# Binder design against a MerR family transcriptional regulator

The binder covers a mostly helical surface on a MerR family transcriptional regulator from Actinomycetota. Tyrosines, an alanine and a leucine lie there among arginines and acidic side chains.

Target sequence: MGEAARATGVSVDTLRYYERAGVMPPVRRTSTGRRVYTRDDLGWTVFVLRLRATGMPLEEVRRYTRMVRDGQGTVPERRALLEEHRRTVGAAIAELQRAAAVLDGKIAHYAAAERGERLDCDTVPLDAAARIG

The starting design is an 88-residue minibinder: SKKEKKEKAIKALEKLIKLIEENLDSDDSEIFNALKKILKKILKDYIDDDDKFEDLRSILDNDIDVGDFELLLDFAEFILEVIEESDQ

Modelled complex:
Amino acid sequence: MGEAARATGVSVDTLRYYERAGVMPPVRRTSTGRRVYTRDDLGWTVFVLRLRATGMPLEEVRRYTRMVRDGQGTVPERRALLEEHRRTVGAAIAELQRAAAVLDGKIAHYAAAERGERLDCDTVPLDAAARIG
Amino acid sequence: SKKEKKEKAIKALEKLIKLIEENLDSDDSEIFNALKKILKKILKDYIDDDDKFEDLRSILDNDIDVGDFELLLDFAEFILEVIEESDQ
């Protein structure tokens, strides 16, 4: 259990909840009932954490997990679900890129204003004392 | 003591679970948010480890949609199991 938490970066209790909630498939157990997390289980957890981080609702992740458990017949539906999420992520990336461009413009504007205001600030209310050679 | 803290948390969770069960058919977001706030407080009061608390709080805040009383109930029952199994 501790190895799984270190590999995924989430607490042991989060991993337990993911199994309970159907976010990941049931994990194998030892003869004494202890959970054994395989490499595939850990890979699943990392994948789900990335889907969560990009805004996929938990119910959609649960639906994806059920489709995988149901077998090869659900492959087209799995792809469609991930394609829809990918479109949502793409839209969010585009919006962030537009916001970053606006920020770049504002930063450049204020940097230029600081240089210009220092040169001719007698008529600018923010720094009237700093100008005129 | 740890034993008293555990018993207090279990009692509070059992009461909360009953309240959630009584509201499974509700569409009232104010009731939902009040019950969620109570669960978050139980987590904060019982879970001393800040990283563990933040992980569980994140599930509650980000993965359980407002009005999903059934999922809130399931998470509360999970937290009860966690607390009952904990070694104080």

All structures here are computed, and each effect on binding is a judgment of the modelled interface, not a measurement. Every step alters the incumbent, the best design so far.

## Helix 4 and the surface around target Y17

Step 1 makes E77Q and F78I in binder helix 4. E77 forms a salt bridge with target R20, and F78 lies against target D13, R16, Y17 and R20. Introduce both and predicted binding declines, so the starting design stays. The variant cannot be placed reliably on the target. Losing either the charge pair or the broad aromatic ring could be responsible.

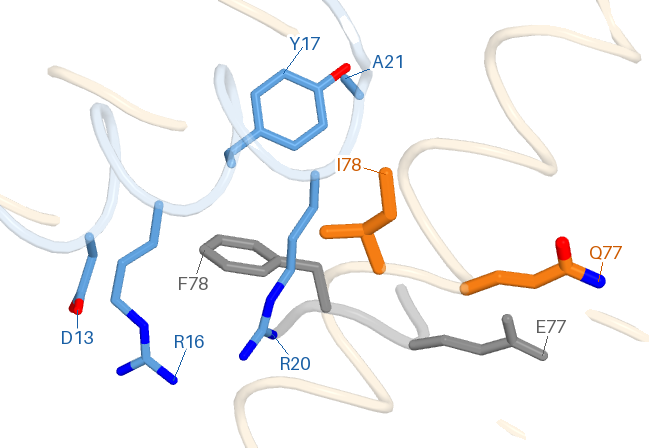
E77Q and F78I near target D13, R16, Y17 and R20, with old side chains gray, new ones orange and target residues blue. Dashes in these pictures mark polar contacts in a single prediction; the description keeps to bonds found in a majority of the models.

Step 2 makes E70G and F78Y in the same helix. E70 has no lasting target contact, while F78 spans target D13, R16, Y17 and R20. The predicted outcome is a large gain of affinity, and both changes enter the incumbent. Y78 stays against target D13, R16 and Y17 and adds a hydrogen bond to D13. Binder L56 and I59 also settle against D13, while binder D55 loses its hydrogen bonding to target S11 and binder D74 its bridge to target R20. A ring that can also donate a hydrogen bond plausibly suits this partly polar patch, though its effect is not separated from that of E70G.

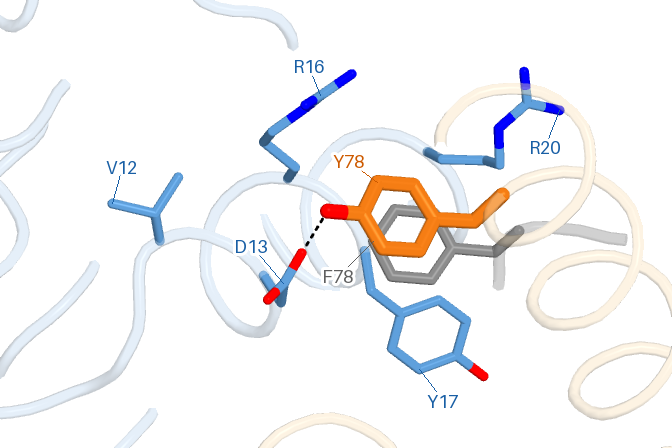
F78Y among target D13, R16, Y17 and R20.

Step 3 makes L71A and V82E, also in helix 4. L71 rests against target L58, E59 and R62 and has a backbone hydrogen bond with target Y17; V82 only grazes target D13. The changes make the design bind worse in the prediction and are dropped. A71 keeps the hydrogen bond but loses the packing. E82 bridges to target R16 yet sits near the like charge of D13. Either lost packing or repulsion may explain the decline.

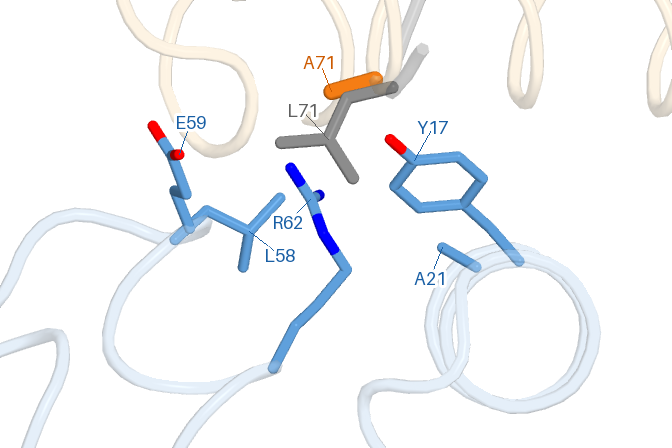
L71A beside target Y17, L58, E59 and R62.

Step 4 makes D65T and E77K. D65, in a binder loop, brushes target P57, and E77 pairs with target R20. Versus the incumbent, the variant is predicted to bind far worse and is set aside. T65 hydrogen bonds to target E59, but K77 hardly reaches R20, and binder D63 leaves target L58. Reversing a charge next to an arginine is a likely cost, although the loop change may contribute.

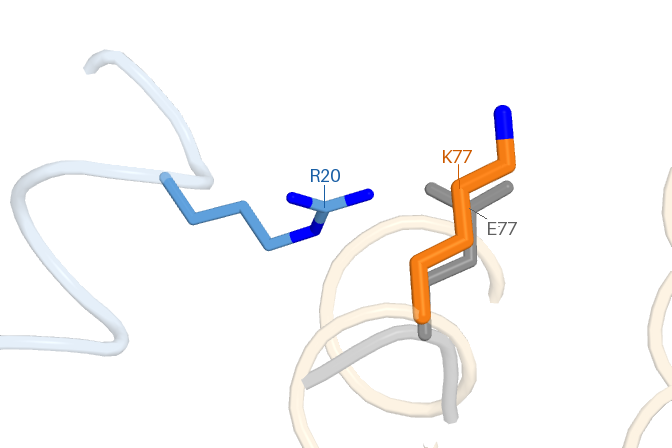
E77K next to target R20.

## Helices 3 and 4 around target Y17, Y18 and L58

Step 5 makes D48E and D63I. Binder D48 is a loop residue without a regular target partner. D63, in helix 3, hydrogen bonds to target Y18, lies against that ring and target L58, and bridges to target R52. With these changes the design becomes a far weaker binder in the model, and the incumbent stands. No dependable bound arrangement emerges. Isoleucine can supply neither the side-chain hydrogen bond nor the salt bridge, making D63I the likelier cause.

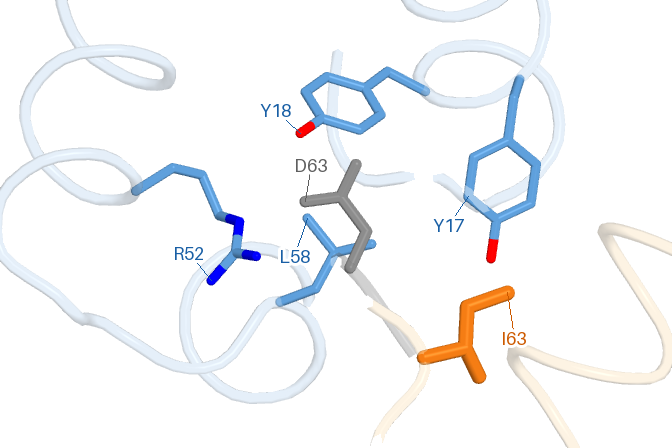
D63I, overlaid on the earlier design's pose, with target Y17, Y18, R52 and L58.

Step 6 makes L71D and E85S in helix 4. L71 covers target L58, E59 and R62, and E85 pairs with target R16. With both introduced, computed affinity falls sharply, so neither is kept. D71 trades the leucine's packing for a salt bridge to R62, while binder D74 loses its own bridge to that arginine. S85 makes no persistent contact. The new charge pair seems a poor exchange for the nonpolar cover and bridges given up.

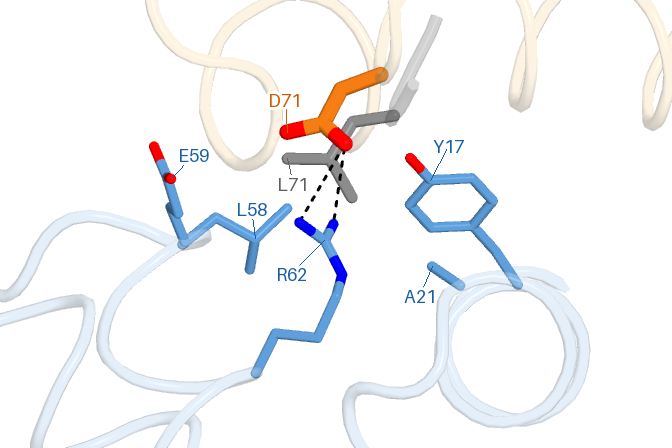
L71D facing target L58, E59 and R62.

Step 7 makes L71Y and F75Y. L71 sits against target L58, E59 and R62, and F75, a helical turn away, leans on target Y17. Introduce the two tyrosines and the result is a steep decline in predicted binding, leaving the incumbent in place. The binder's position becomes uncertain, so contacts cannot explain the result. Extra bulk or a buried hydroxyl might fit poorly here.

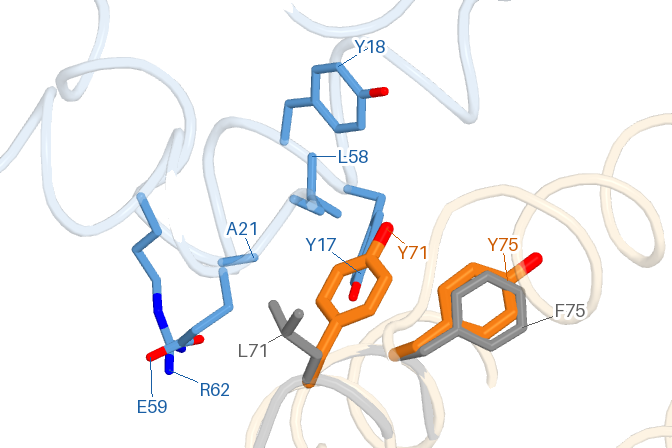
L71Y and F75Y, overlaid on the earlier design's pose, with target Y17, Y18, L58, E59 and R62.

## Helix 3 and the charged borders

Step 8 makes I59M and D63Q in helix 3. I59 nestles against target D13, T14 and Y17, while D63 engages target Y18, R52 and L58. The prediction is a large loss of affinity, and the pair is discarded. The modelled complex is too uncertain to read. Glutamine removes the charge facing target R52, and methionine replaces a compact branched side chain with a flexible one; either could unsettle the helix.

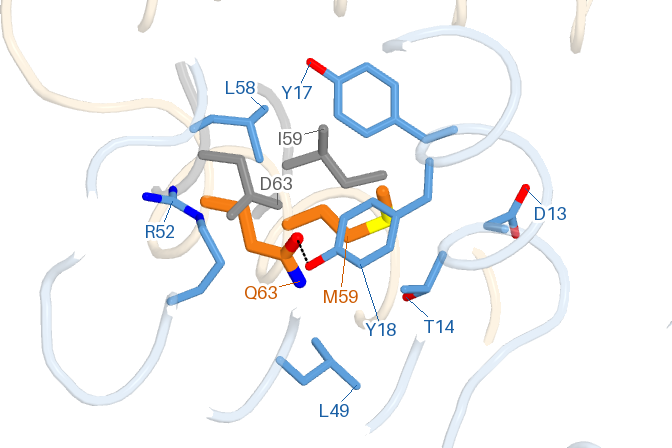
I59M and D63Q with target D13, T14, Y17, Y18, R52 and L58.

Step 9 makes K52G and I59H in the same helix. Binder K52 forms a salt bridge with target D13, and I59 contacts target D13, T14 and Y17. These changes are expected to make the design bind far worse and are not retained. There is no trustworthy placement to inspect. Glycine removes the charge and tends to destabilize helices, while histidine may be too polar or too flat for the isoleucine's seat.

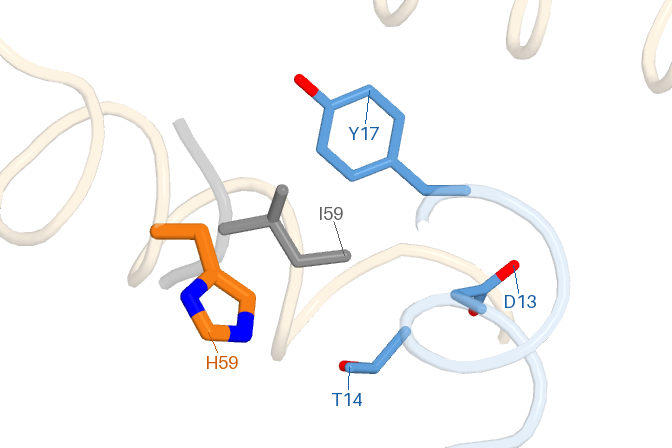
I59H, overlaid on the earlier design's pose, with target D13, T14 and Y17.

Step 10 makes K52R and E81M. Binder K52 pairs with target D13, and E81, in helix 4, bridges to target R16 and R20. Against the incumbent, this design is predicted to bind worse and is dropped. Binder R52 preserves the bridge to D13 but approaches the like charge of target R16, and M81 only skims R16 and R20. Removing an acid while crowding these arginines with positive charge probably weakens the electrostatic match.

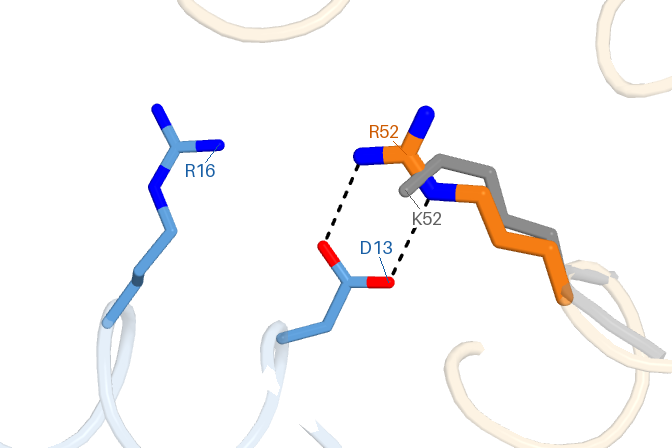
Binder change K52R near target D13 and R16.

Step 11 makes D63T and D74Q. D63 holds target Y18, R52 and L58; D74, in helix 4, touches target A21 and bridges to target R62. Once both are introduced, the modelled binder becomes far weaker, and the incumbent remains. T63 still meets Y18 and has a backbone hydrogen bond with target R52, as Q74 does with target R20. Binder D65 picks up a bridge to R52, but binder Y78 comes off target Y17. The new contacts apparently cannot replace the original network.

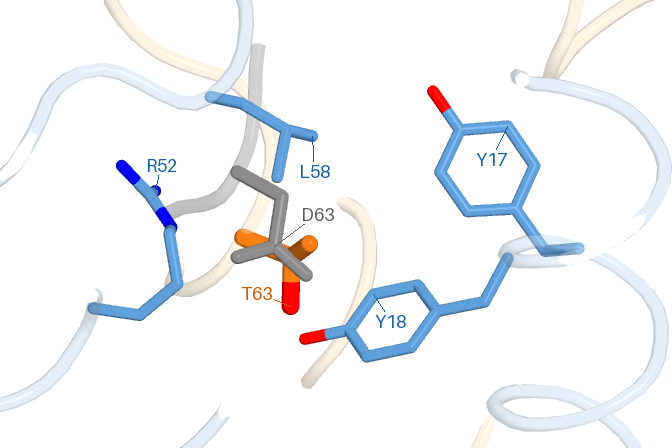
D63T with target Y17, Y18, R52 and L58.

Step 12 makes K52R and D74A. Binder K52 bridges to target D13, while D74 contacts target A21 and pairs with target R62. With these introduced, predicted affinity rises, and the variant becomes the incumbent. Binder R52 both bridges to and lies along D13, though it is again near target R16. A74 keeps the contact with A21, and binder D55 no longer crowds the like charge of target D13. Since K52R also appears in step 10, the difference probably lies in keeping E81, gaining a small helix-favoring alanine, or both.

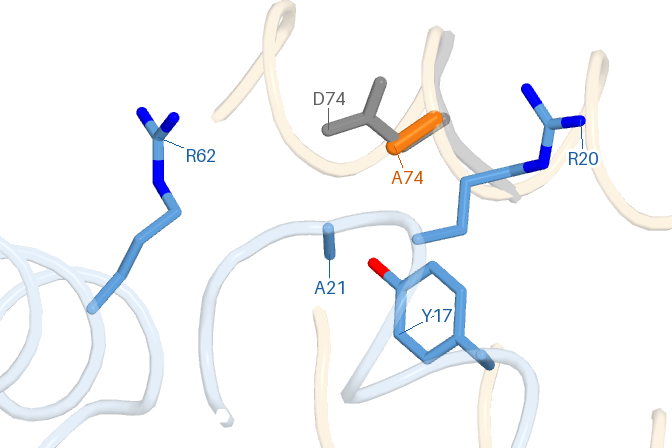
D74A among target Y17, R20, A21 and R62.

## The flanks at target L58 and S11

Step 13 makes N62D and D65W. Binder N62, in helix 3, has a backbone hydrogen bond with target R52, and loop residue D65 lightly touches target P57. Introduce this pair and predicted binding drops steeply, so neither is carried forward. The binder finds no well-defined position, leaving the cause open. A bulky tryptophan may be hard to accommodate in the loop, or another acid beside binder D63 may disturb the helix.

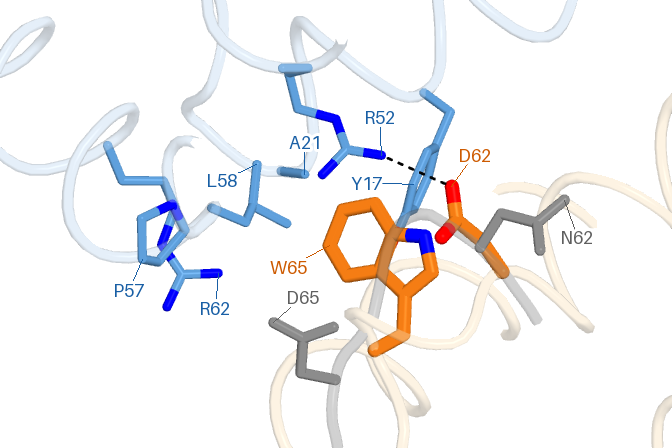
N62D and D65W with target R52, P57, L58 and R62.

Step 14 makes D55E and L71A. D55, in helix 3, rests on target S11, and L71 contacts target Y17, L58, E59 and R62. The computed outcome is a large loss of affinity, and the incumbent is unchanged. E55 brings its negative charge near target D13, and A71 retains only glancing contacts. Binder D63 also slips off target L58, and binder Y78 off target Y17. As in step 3, alanine looks too small, but repulsion from the accompanying change may share the blame.

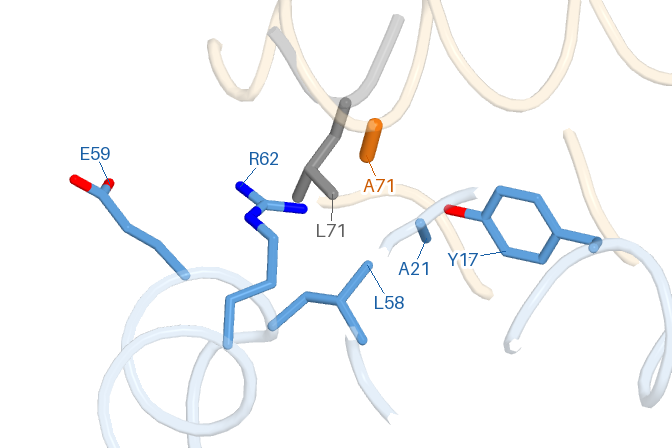
L71A with target Y17, A21, L58, E59 and R62.

Step 15 makes L71F and Y78F. L71 lies over target L58, E59 and R62; Y78 hydrogen bonds to target D13 and touches target R16 and Y17. The changes make the design bind worse by prediction and are set aside. F71 extends its reach to target A21 and V23. F78 touches target R20 but lacks the hydrogen bond, and binder I59 loses contact with D13. This fits a useful role for the tyrosine hydroxyl, although the larger F71 may also be what displaces binder D63 from L58.

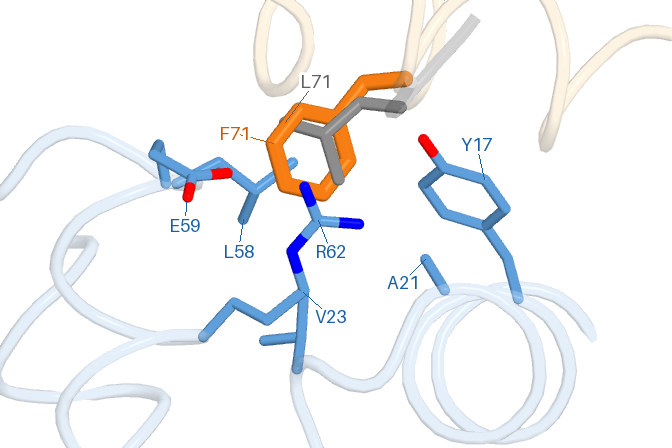
L71F among target Y17, A21, V23, L58, E59 and R62.

Step 16 makes L56F and D63I in helix 3. L56 touches target D13, and D63 engages target Y18, R52 and L58. Compared with the incumbent, the variant is expected to bind far worse and is discarded. F56 keeps the contact with D13, but I63 merely brushes target Y17 and L58, and binder N62 loses its hydrogen bond with target R52. Loss of the aspartate's polar contacts is again the likelier explanation.

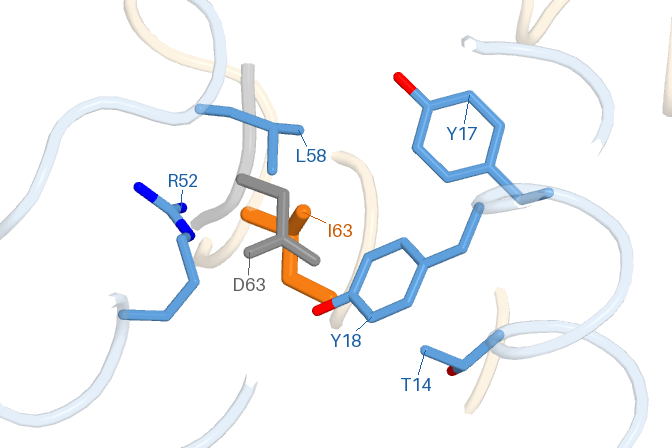
D63I near target Y17, Y18, R52 and L58.

Step 17 makes D55Y and A74L. Binder D55 sits against target S11, and binder A74 against target A21. Once these larger side chains are introduced, the design becomes a far weaker binder in the prediction, and the incumbent holds. Its placement is unreliable, so there are no new contacts to interpret. One or both positions may lie too close to the target to accept the bulk.

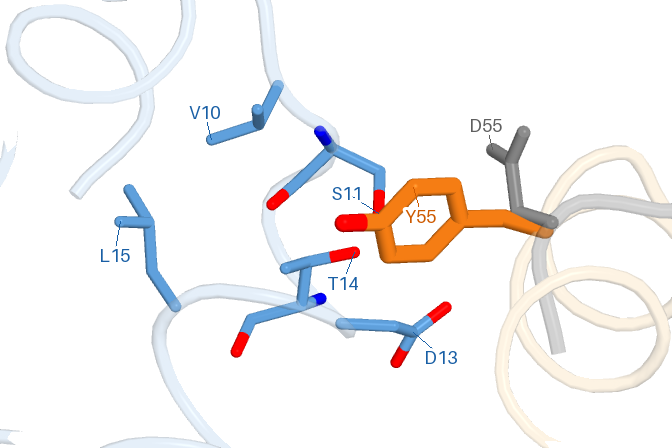
D55Y, overlaid on the earlier design's pose, with target V10, S11, D13 and T14.

Step 18 makes D63I and L71Y. D63 contacts target Y18, R52 and L58, while L71 contacts target Y17, L58, E59 and R62. With both in place, modelled affinity falls sharply, and neither is kept. Y71 preserves the leucine's contacts, reaches target A21 and hydrogen bonds to E59, but I63 scarcely meets L58 and binder A74 comes away from A21. The added tyrosine contacts seem unable to offset what is lost at binder position 63, and the ring may itself crowd its neighbors.

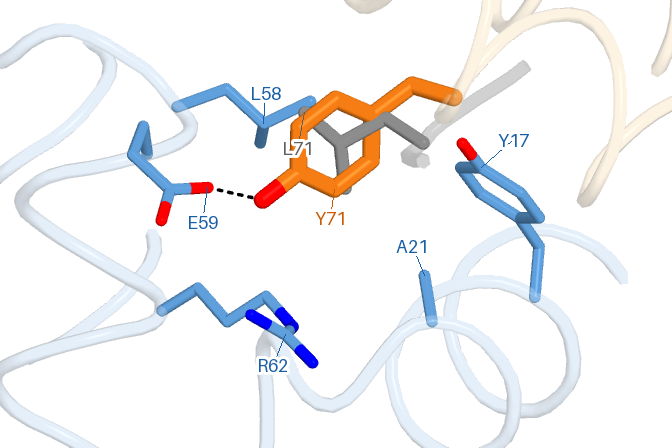
L71Y beside target Y17, A21, L58, E59 and R62.

## The whole interface

The best design is the incumbent from step 12, carrying K52R, E70G, D74A and F78Y. It is predicted to bind far better than the start, and its interface is modelled with confidence.

Final sequence: SKKEKKEKAIKALEKLIKLIEENLDSDDSEIFNALKKILKKILKDYIDDDDRFEDLRSILDNDIDVGDFGLLLAFAEYILEVIEESDQ

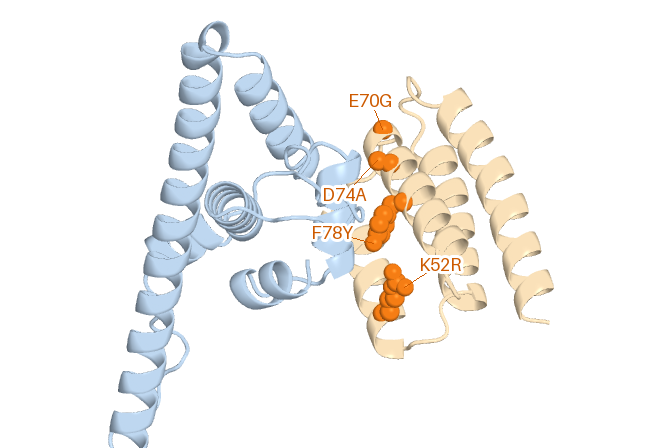
The final complex, with the target pale blue, the binder pale orange and side chains that differ from the start as orange spheres.

Because the changes come in pairs, preferences at single positions are inferences. The predictions favor a center built from binder I59, F75 and Y78 around target Y17, with a branched nonpolar side chain at 59 and, at 78, an aromatic ring able to hydrogen bond to target D13. On the flank at target L58, they favor aspartate at binder 63, serving both target Y18 and R52, and a medium-sized leucine at binder 71. Every variant replacing either is predicted to bind worse, even when it gains contacts.

Around the border, the predictions favor acids at binder 77, 81 and 85 facing target R16 and R20, a positive side chain at binder 52 facing target D13, and a small residue at binder 74 against target A21, where a salt bridge to target R62 appears dispensable. They weigh against neutralizing or reversing the acids that face R16 and R20, bringing more negative charge near target D13, and adding bulk at binder 55, 71 or 74.